# Fitting a nanobody to the helical face of a DUF1569 protein

The surface covered by this nanobody was a helical patch on a DUF1569 domain-containing protein from Chitinophagaceae, where nonpolar side chains lay beside charged ones. All structures and binding effects described here were computed rather than measured, and they may be mistaken.

Target sequence: MQNLFQPESATGIVMRIARLKPAAKALWGKMNAAQMLAHCKAPLEVALGDRILKHSFIGWLFGKLAKKKMLKEPPFQHNLPTDGSFVVKDERVFSDEQEQLFTLIKRFAEADPQTIAARVHPFFGKMTIDEWGILQWKHLDHHLRQFGV

Starting nanobody, numbered sequentially along the chain: QVQLQESGGGLVQAGGSLRLSCATSTHTLYLYVMAWFRQAPGKEREFVAVLELGDSTTDYANSVKNRFTISRDNAKNTVYLQMNSLKPEDTAVYYCAAQLGPPNLTDPDSYTNWGQGTQVTVSS

Structure prediction before any mutation:
Amino acid sequence: MQNLFQPESATGIVMRIARLKPAAKALWGKMNAAQMLAHCKAPLEVALGDRILKHSFIGWLFGKLAKKKMLKEPPFQHNLPTDGSFVVKDERVFSDEQEQLFTLIKRFAEADPQTIAARVHPFFGKMTIDEWGILQWKHLDHHLRQFGV
Amino acid sequence: QVQLQESGGGLVQAGGSLRLSCATSTHTLYLYVMAWFRQAPGKEREFVAVLELGDSTTDYANSVKNRFTISRDNAKNTVYLQMNSLKPEDTAVYYCAAQLGPPNLTDPDSYTNWGQGTQVTVSS
């Protein structure tokens, strides 16, 4: 199982992001490439403690059952529901978003995994180190597949 | 933020070899594009070698191709430049450089982190 804490998994994700072209078209959904990169920052920000979400917005839509399903079913289904605060509709600069996403992936890889796992996920509740790493990888993989990389 | 420290420079006769080391302060070296540049007196800093993301993708300046080898040891957080068949034209200060994210760059302006340099002098 791919896990964003693992060097090979993280390197693979970064290489796929590097192959993404600014003009790449989504195979599904409405985001352009820069908006997808911006969207991908939010779950990493949650893991790193940079973004705080209130449980009342997400608890009903996502639960322990949804966590088990998301961790076991690669790849994710198209057009999955997302928290409204993660929706990106404004124009974004591709190179800025790409650089910022690389920086967040580096920060995740450098973080103490115990510090990450001490946080309670706003949708899925308490998660193990492996669950955090798998979920982060699967989210990035999902959107990279969305853009054919 | 990533600190880089070069070592292994010195005086060597033409035809000889040196191995430069670049110690890094990061345990996620595998996420960085790492490169060597050099600067001879009175000249601009020039590209020597780059180690792109992944296990094996490298590129070299034409002047050093087949003589120099860039490598990394992720367990030791160190990048190396093996320099063989050295020529007086290789005399320069050699710099280790790093950038996070997309590969490609022989342009020194793209690198965000630099070491202080190590002198290599090749006598004729």

In the starting model, the binder's CDR1 loop gathered around target E110: T26 and T28 hydrogen-bonded to it, H27 and T28 rested against it, and T28 also touched target A109. Further along the loop, Y30 met target P7, L31 lay against target A10 and K106, and Y32 also leaned on K106. In CDR2, L53 covered target V14 and M15. In CDR3, L100 contacted target F102 and K106, and P102 also sat against F102.

## Trial 1: Positions 30, 31 and 53

Y to L at position 30, L to F at position 31 and L to F at position 53 were computed together against the starting design, and the outcome was strongly negative for binding. The original residues had touched target P7, A10, V14, M15 and K106, but the variant could not be placed reliably. Crowding by the new rings was one possibility, though no substitution could be blamed individually. The starting design remained the running best.

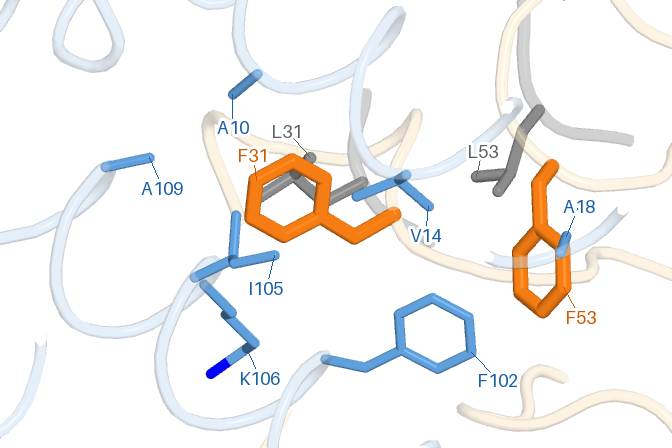
L to F at positions 31 and 53 near target A10, V14 and K106, with old side chains gray, new ones orange and target residues blue. In every panel, a dashed line is a polar contact in that particular model; the description keeps to bonds found in a majority of the models.

## Trial 2: Position 112

The predicted binding call for T to K at position 112 was a gain. This CDR3 threonine had made no lasting contact, whereas lysine formed a salt bridge with target E99. Its length and positive charge probably let it engage a carboxylate beyond threonine's reach. K112 was carried forward in the new running best.

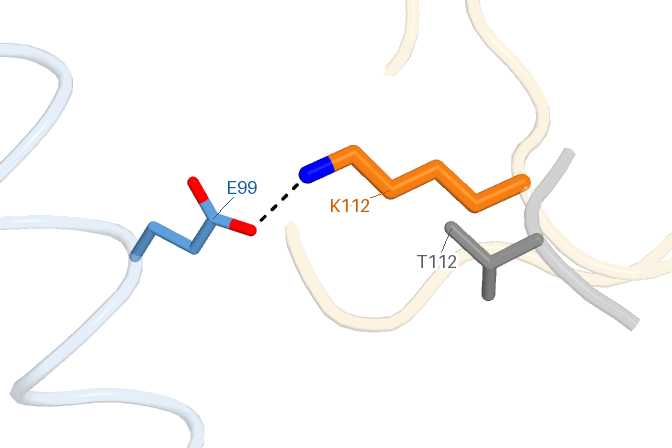
T to K at position 112, with target E99.

## Trial 3: Position 53

After L to F at position 53, the binder was predicted to bind much as before. The ring kept leucine's contacts with target V14 and M15 and extended to A18, while binder L31 picked up target V14. The wider contact brought no clear benefit, and the running best kept leucine.

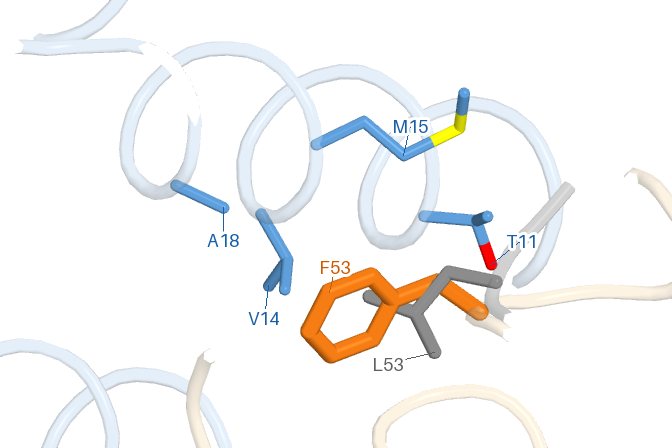
L to F at position 53, beside target V14, M15 and A18.

## Trial 4: Positions 28, 32 and 53

The variant with T to H at position 28, Y to D at position 32 and L to V at position 53 lost much of its predicted affinity. No dependable arrangement emerged, and it was dropped. Aspartate might have seemed a natural partner for target K106, but it lacked the broad ring that had lain against that lysine. Disturbed contacts with target E110, V14 or M15 could equally have contributed.

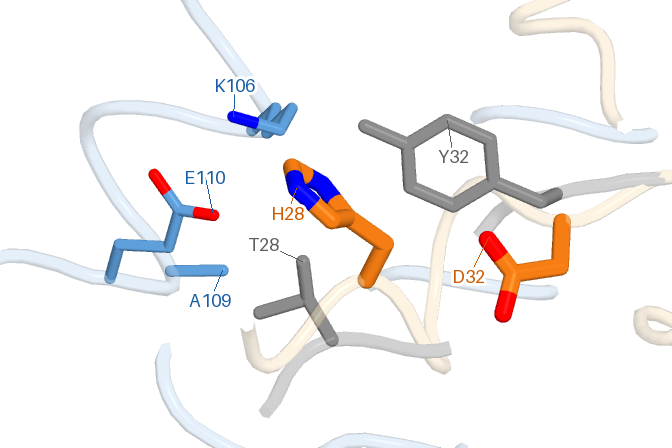
T to H at position 28 and Y to D at position 32, overlaid on the earlier design's pose near target K106, A109 and E110.

## Trial 5: Position 28

Computed against the running best, T to A at position 28 was flat for binding. Alanine still touched target E110 but gave up the hydrogen bond and the contact with A109, while binder L31 gained target I105. The threonine hydroxyl appeared dispensable, perhaps because water could satisfy the glutamate as well. The running best did not change.

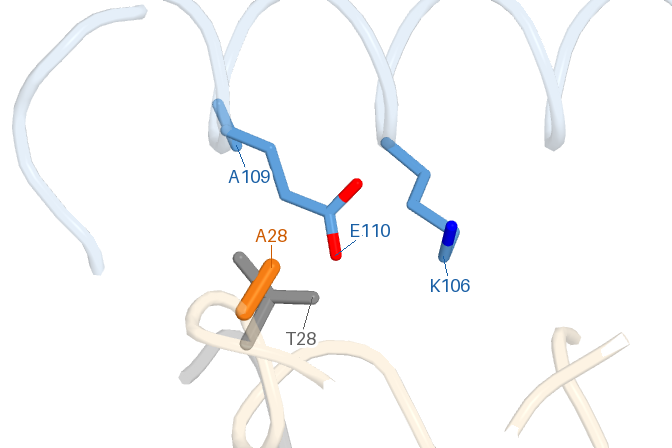
T to A at position 28, near target A109 and E110.

## Trial 6: Position 106

For T to R at position 106, the modelled binding call was no change. Neither residue at this CDR3 position held a stable contact with the target, suggesting that positive charge offered little without a partner. The substitution was not kept.

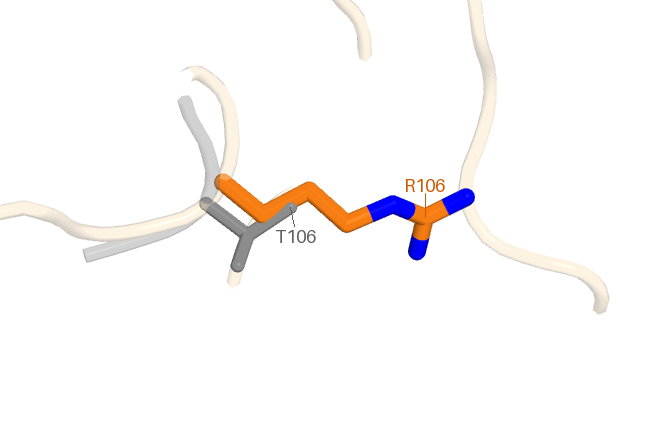
T to R at binder position 106, with no target residue near enough to draw.

## Trial 7: Positions 31, 32 and 112

After L to I at position 31, Y to F at position 32 and K to D at position 112, the binder was expected to bind far more loosely. Its placement became uncertain, and it was set aside. Aspartate could not keep the salt bridge to target E99 and might have repelled it, but the CDR1 substitutions could also have upset the fit around target A10 and K106.

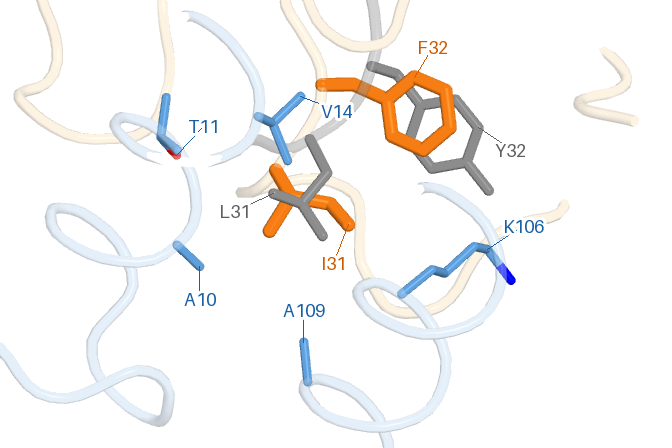
L to I at position 31 and Y to F at position 32, near target A10, V14 and K106.

## Trial 8: Positions 30, 53 and 102

The variant combining Y to V at position 30, L to Y at position 53 and P to I at position 102 suffered a large loss of predicted affinity. In the running best, these positions touched target P7, V14 and M15, and A18 and F102, respectively. Removing proline might have loosened CDR3, but without a credible complex the cause stayed unresolved. None of the substitutions was retained.

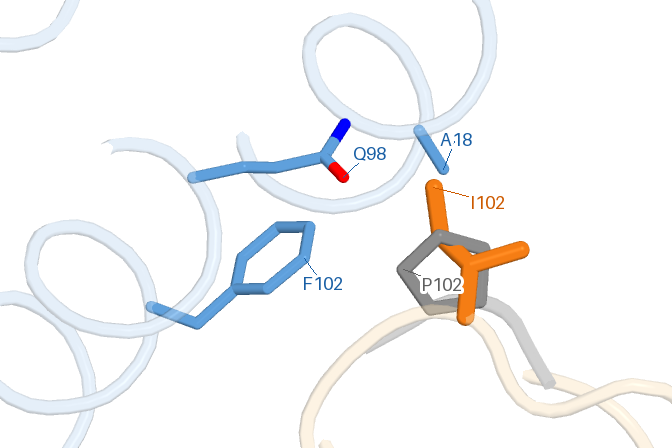
P to I at binder position 102, near target A18, Q98 and F102.

## Trial 9: Positions 28, 31 and 53

T to P at position 28, L to F at position 31 and L to Y at position 53 gave a computed outcome that was strongly negative for binding. The former contacts, including those with target E110, K106 and M15, could no longer be traced, and the running best stood. F31 had also appeared in trial 1, which cast suspicion on a ring there without isolating its effect.

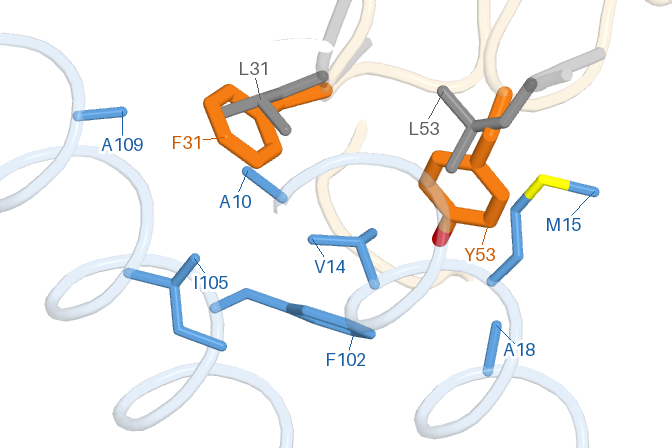
L to F at position 31 and L to Y at position 53, near target A10, V14, M15 and I105.

## Trial 10: Position 31

The predicted call for L to N at position 31 was a large loss of binding. Leucine had nestled against target A10 and K106, whereas the asparagine variant found no convincing position and was discarded. Since the two side chains are similar in size, the likely cause was a polar amide placed where the target offered hydrocarbon surface.

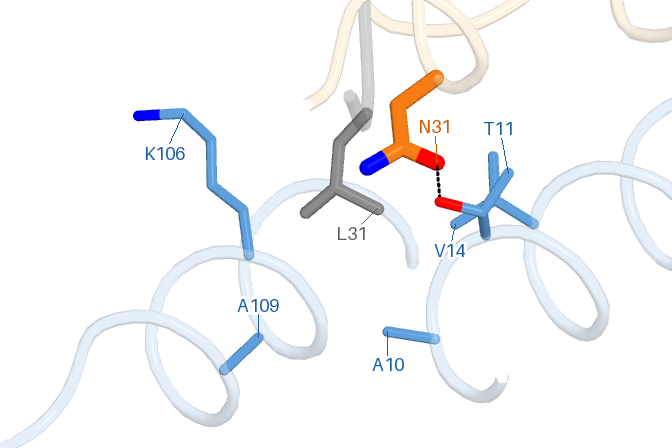
L to N at position 31, among target A10, T11, V14 and K106.

## Trial 11: Position 112

After K to R at position 112, the binder was expected to bind as before. Arginine preserved the salt bridge with target E99, suggesting that reach and positive charge mattered more than the shape of the charged group. Lysine stayed in the running best.

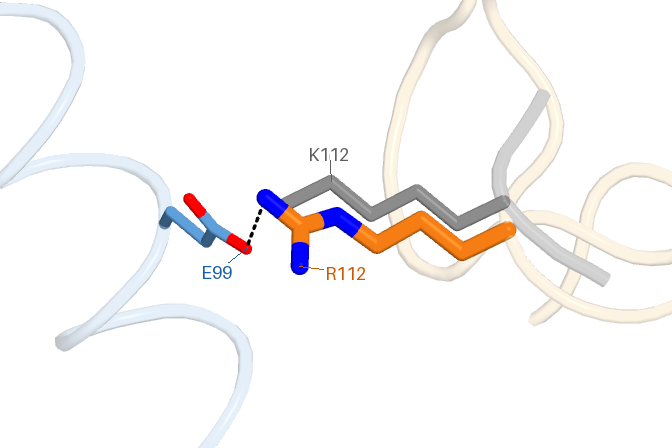
K to R at position 112, with target E99.

## Trial 12: Position 32

The variant with Y to G at position 32 lost a great deal of modelled affinity. Glycine removed the ring that had rested on target K106, and no reliable complex was obtained. Lost packing, a more flexible CDR1, or both could have explained this. Y32 was retained.

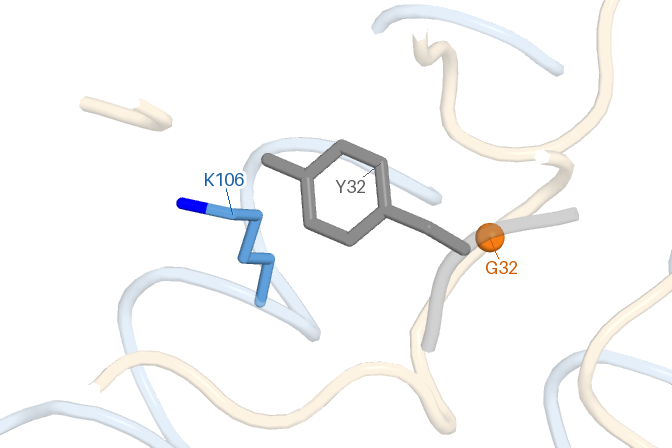
Y to G at position 32, beside target K106.

## Trial 13: Positions 31, 100 and 101

Against the running best, L to I at position 31, L to Y at position 100 and G to Y at position 101 were computed to be strongly negative for binding. Both leucines had contacted target K106, and L100 also met target F102, which G101 only grazed. The variant had no well-defined placement and was dropped. The tyrosines may have overfilled the space, or isoleucine's branching may have fitted poorly.

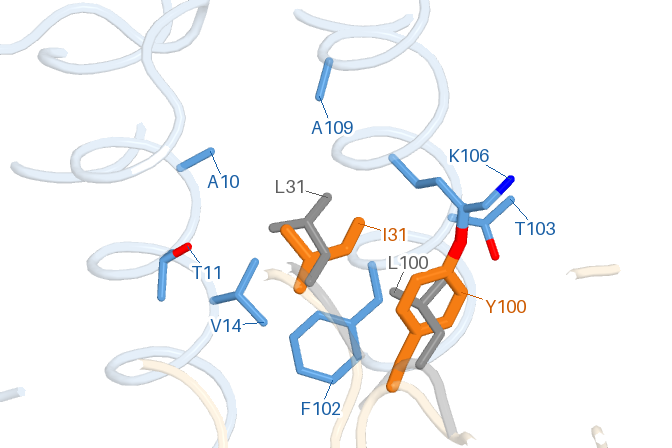
L to I at position 31 and L to Y at position 100, near target A10, F102 and K106.

## Trial 14: Positions 32, 100 and 102

The modelled binding call for Y to E at position 32, L to W at position 100 and P to R at position 102 was a large loss. Residues that had lain against target K106, F102 and A18 became charged or bulkier, and no trustworthy complex resulted. As in trial 4, an acid at position 32 did not rescue the combination despite the nearby target lysine. The running best was unchanged.

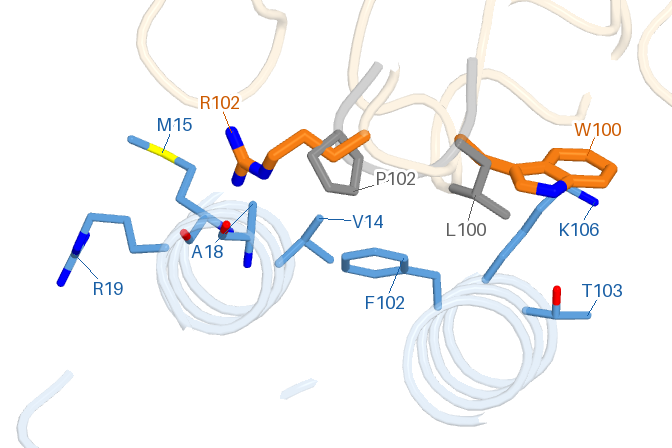
L to W at position 100 and P to R at position 102, overlaid on the earlier design's pose near target A18, F102 and K106.

## Trial 15: Positions 28, 33 and 53

After T to A at position 28, V to T at position 33 and L to P at position 53, the binder was predicted to bind tighter. A28 touched target E110 without threonine's hydrogen bond or its contact with A109. Position 33 in CDR1 made no lasting contact before or after. P53 kept target M15 but released V14, which binder L31 now reached.

These contacts did not readily explain the gain. A28 alone had been neutral, so T33, P53 or the combination may have favored a better loop shape. All three substitutions entered the running best.

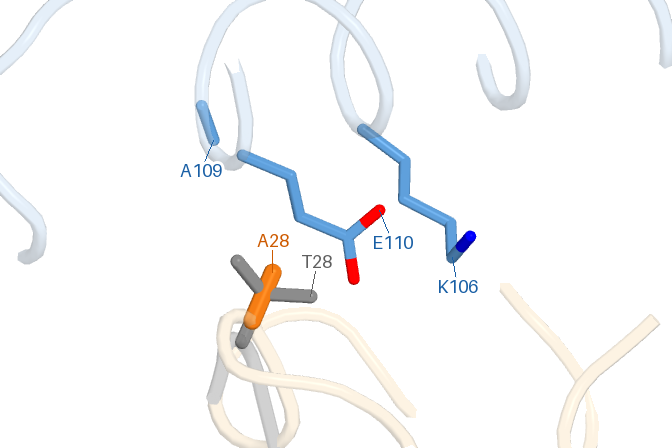
T to A at position 28, with target K106, A109 and E110.

## Trial 16: Position 28

The variant with A to V at position 28 kept its predicted affinity. Valine touched target A109 as well as E110, but binder T26 lost its hydrogen bond to E110 and binder L31 lost target V14. These shifts may have cancelled out, and A28 stayed.

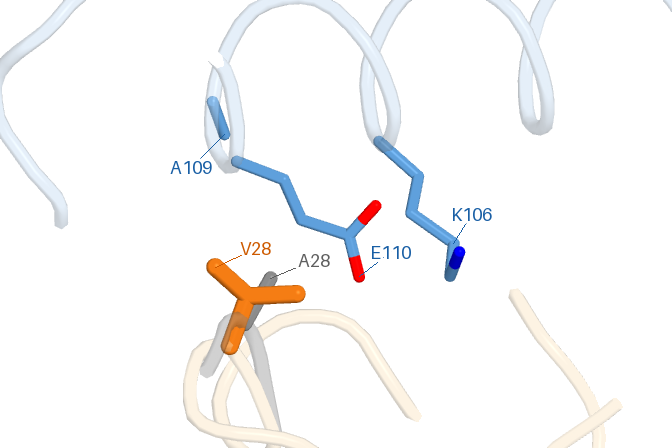
A to V at position 28, near target A109 and E110.

## Trial 17: Position 52

Computed against the running best, E to S at position 52 was positive for binding. This CDR2 glutamate had only brushed target M15. Serine made no stable contact, but binder L31 gained target T11. Removing a larger, charged side chain beside a nonpolar patch may have let the loops settle more favorably. S52 was carried forward.

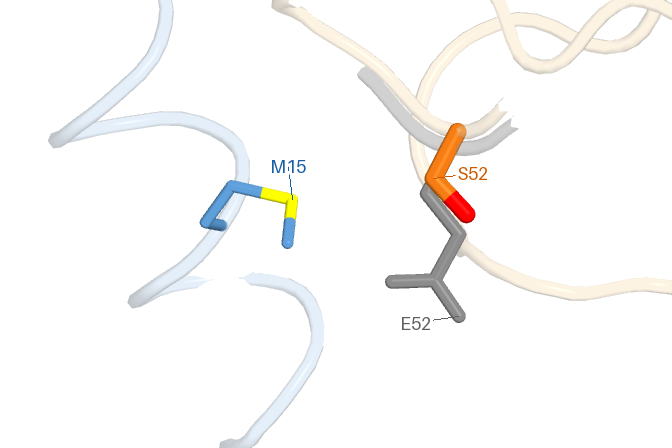
E to S at position 52, beside target M15.

## Trial 18: Position 101

The predicted binding call for G to A at position 101 was no change. Alanine's methyl group turned glancing contacts with target V14 and F102 into firmer packing. There was apparently room for it but little to gain, so the running best kept glycine.

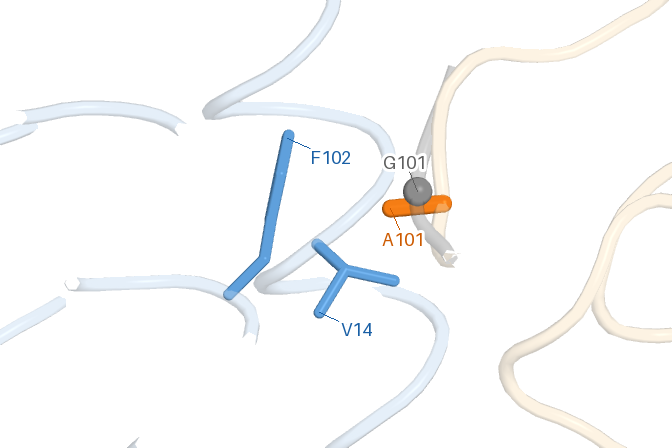
G to A at position 101, near target V14 and F102.

## The overall best design

The best design came from trial 17: QVQLQESGGGLVQAGGSLRLSCATSTHALYLYTMAWFRQAPGKEREFVAVLSPGDSTTDYANSVKNRFTISRDNAKNTVYLQMNSLKPEDTAVYYCAAQLGPPNLTDPDSYKNWGQGTQVTVSS

It carried T to A at position 28, V to T at position 33, E to S at position 52, L to P at position 53 and T to K at position 112. Its predicted binding was far better than that of the starting design. The confidently modelled interface also included a backbone hydrogen bond from binder H27 to target E110, and binder P103 against target M15.

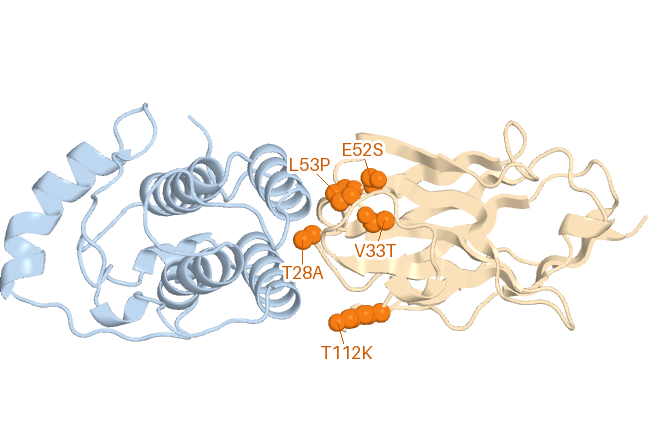
The final complex, with the target pale blue, the binder pale orange and side chains that differ from the start as orange spheres.

## What this target wanted from a binder

The predictions favored nonpolar packing around target A10, V14, F102 and the hydrocarbon stem of K106. The clearest evidence supported an aliphatic leucine at binder position 31 and an aromatic tyrosine at position 32. Binder Y30, L100 and P102 also lined the interface, although they were only changed in combinations. A long, positive side chain at position 112, either lysine or arginine, was favored opposite target E99.

Near target M15, the predictions preferred a small, neutral serine to glutamate at position 52 and accepted leucine, phenylalanine or, in combination, proline at position 53. Position 28 tolerated threonine, alanine or valine, and position 101 glycine or alanine.

They argued against a polar amide at position 31, against stripping the side chain from position 32, and for caution in changing several contact residues at once. Extra contact alone did not reliably improve predicted binding.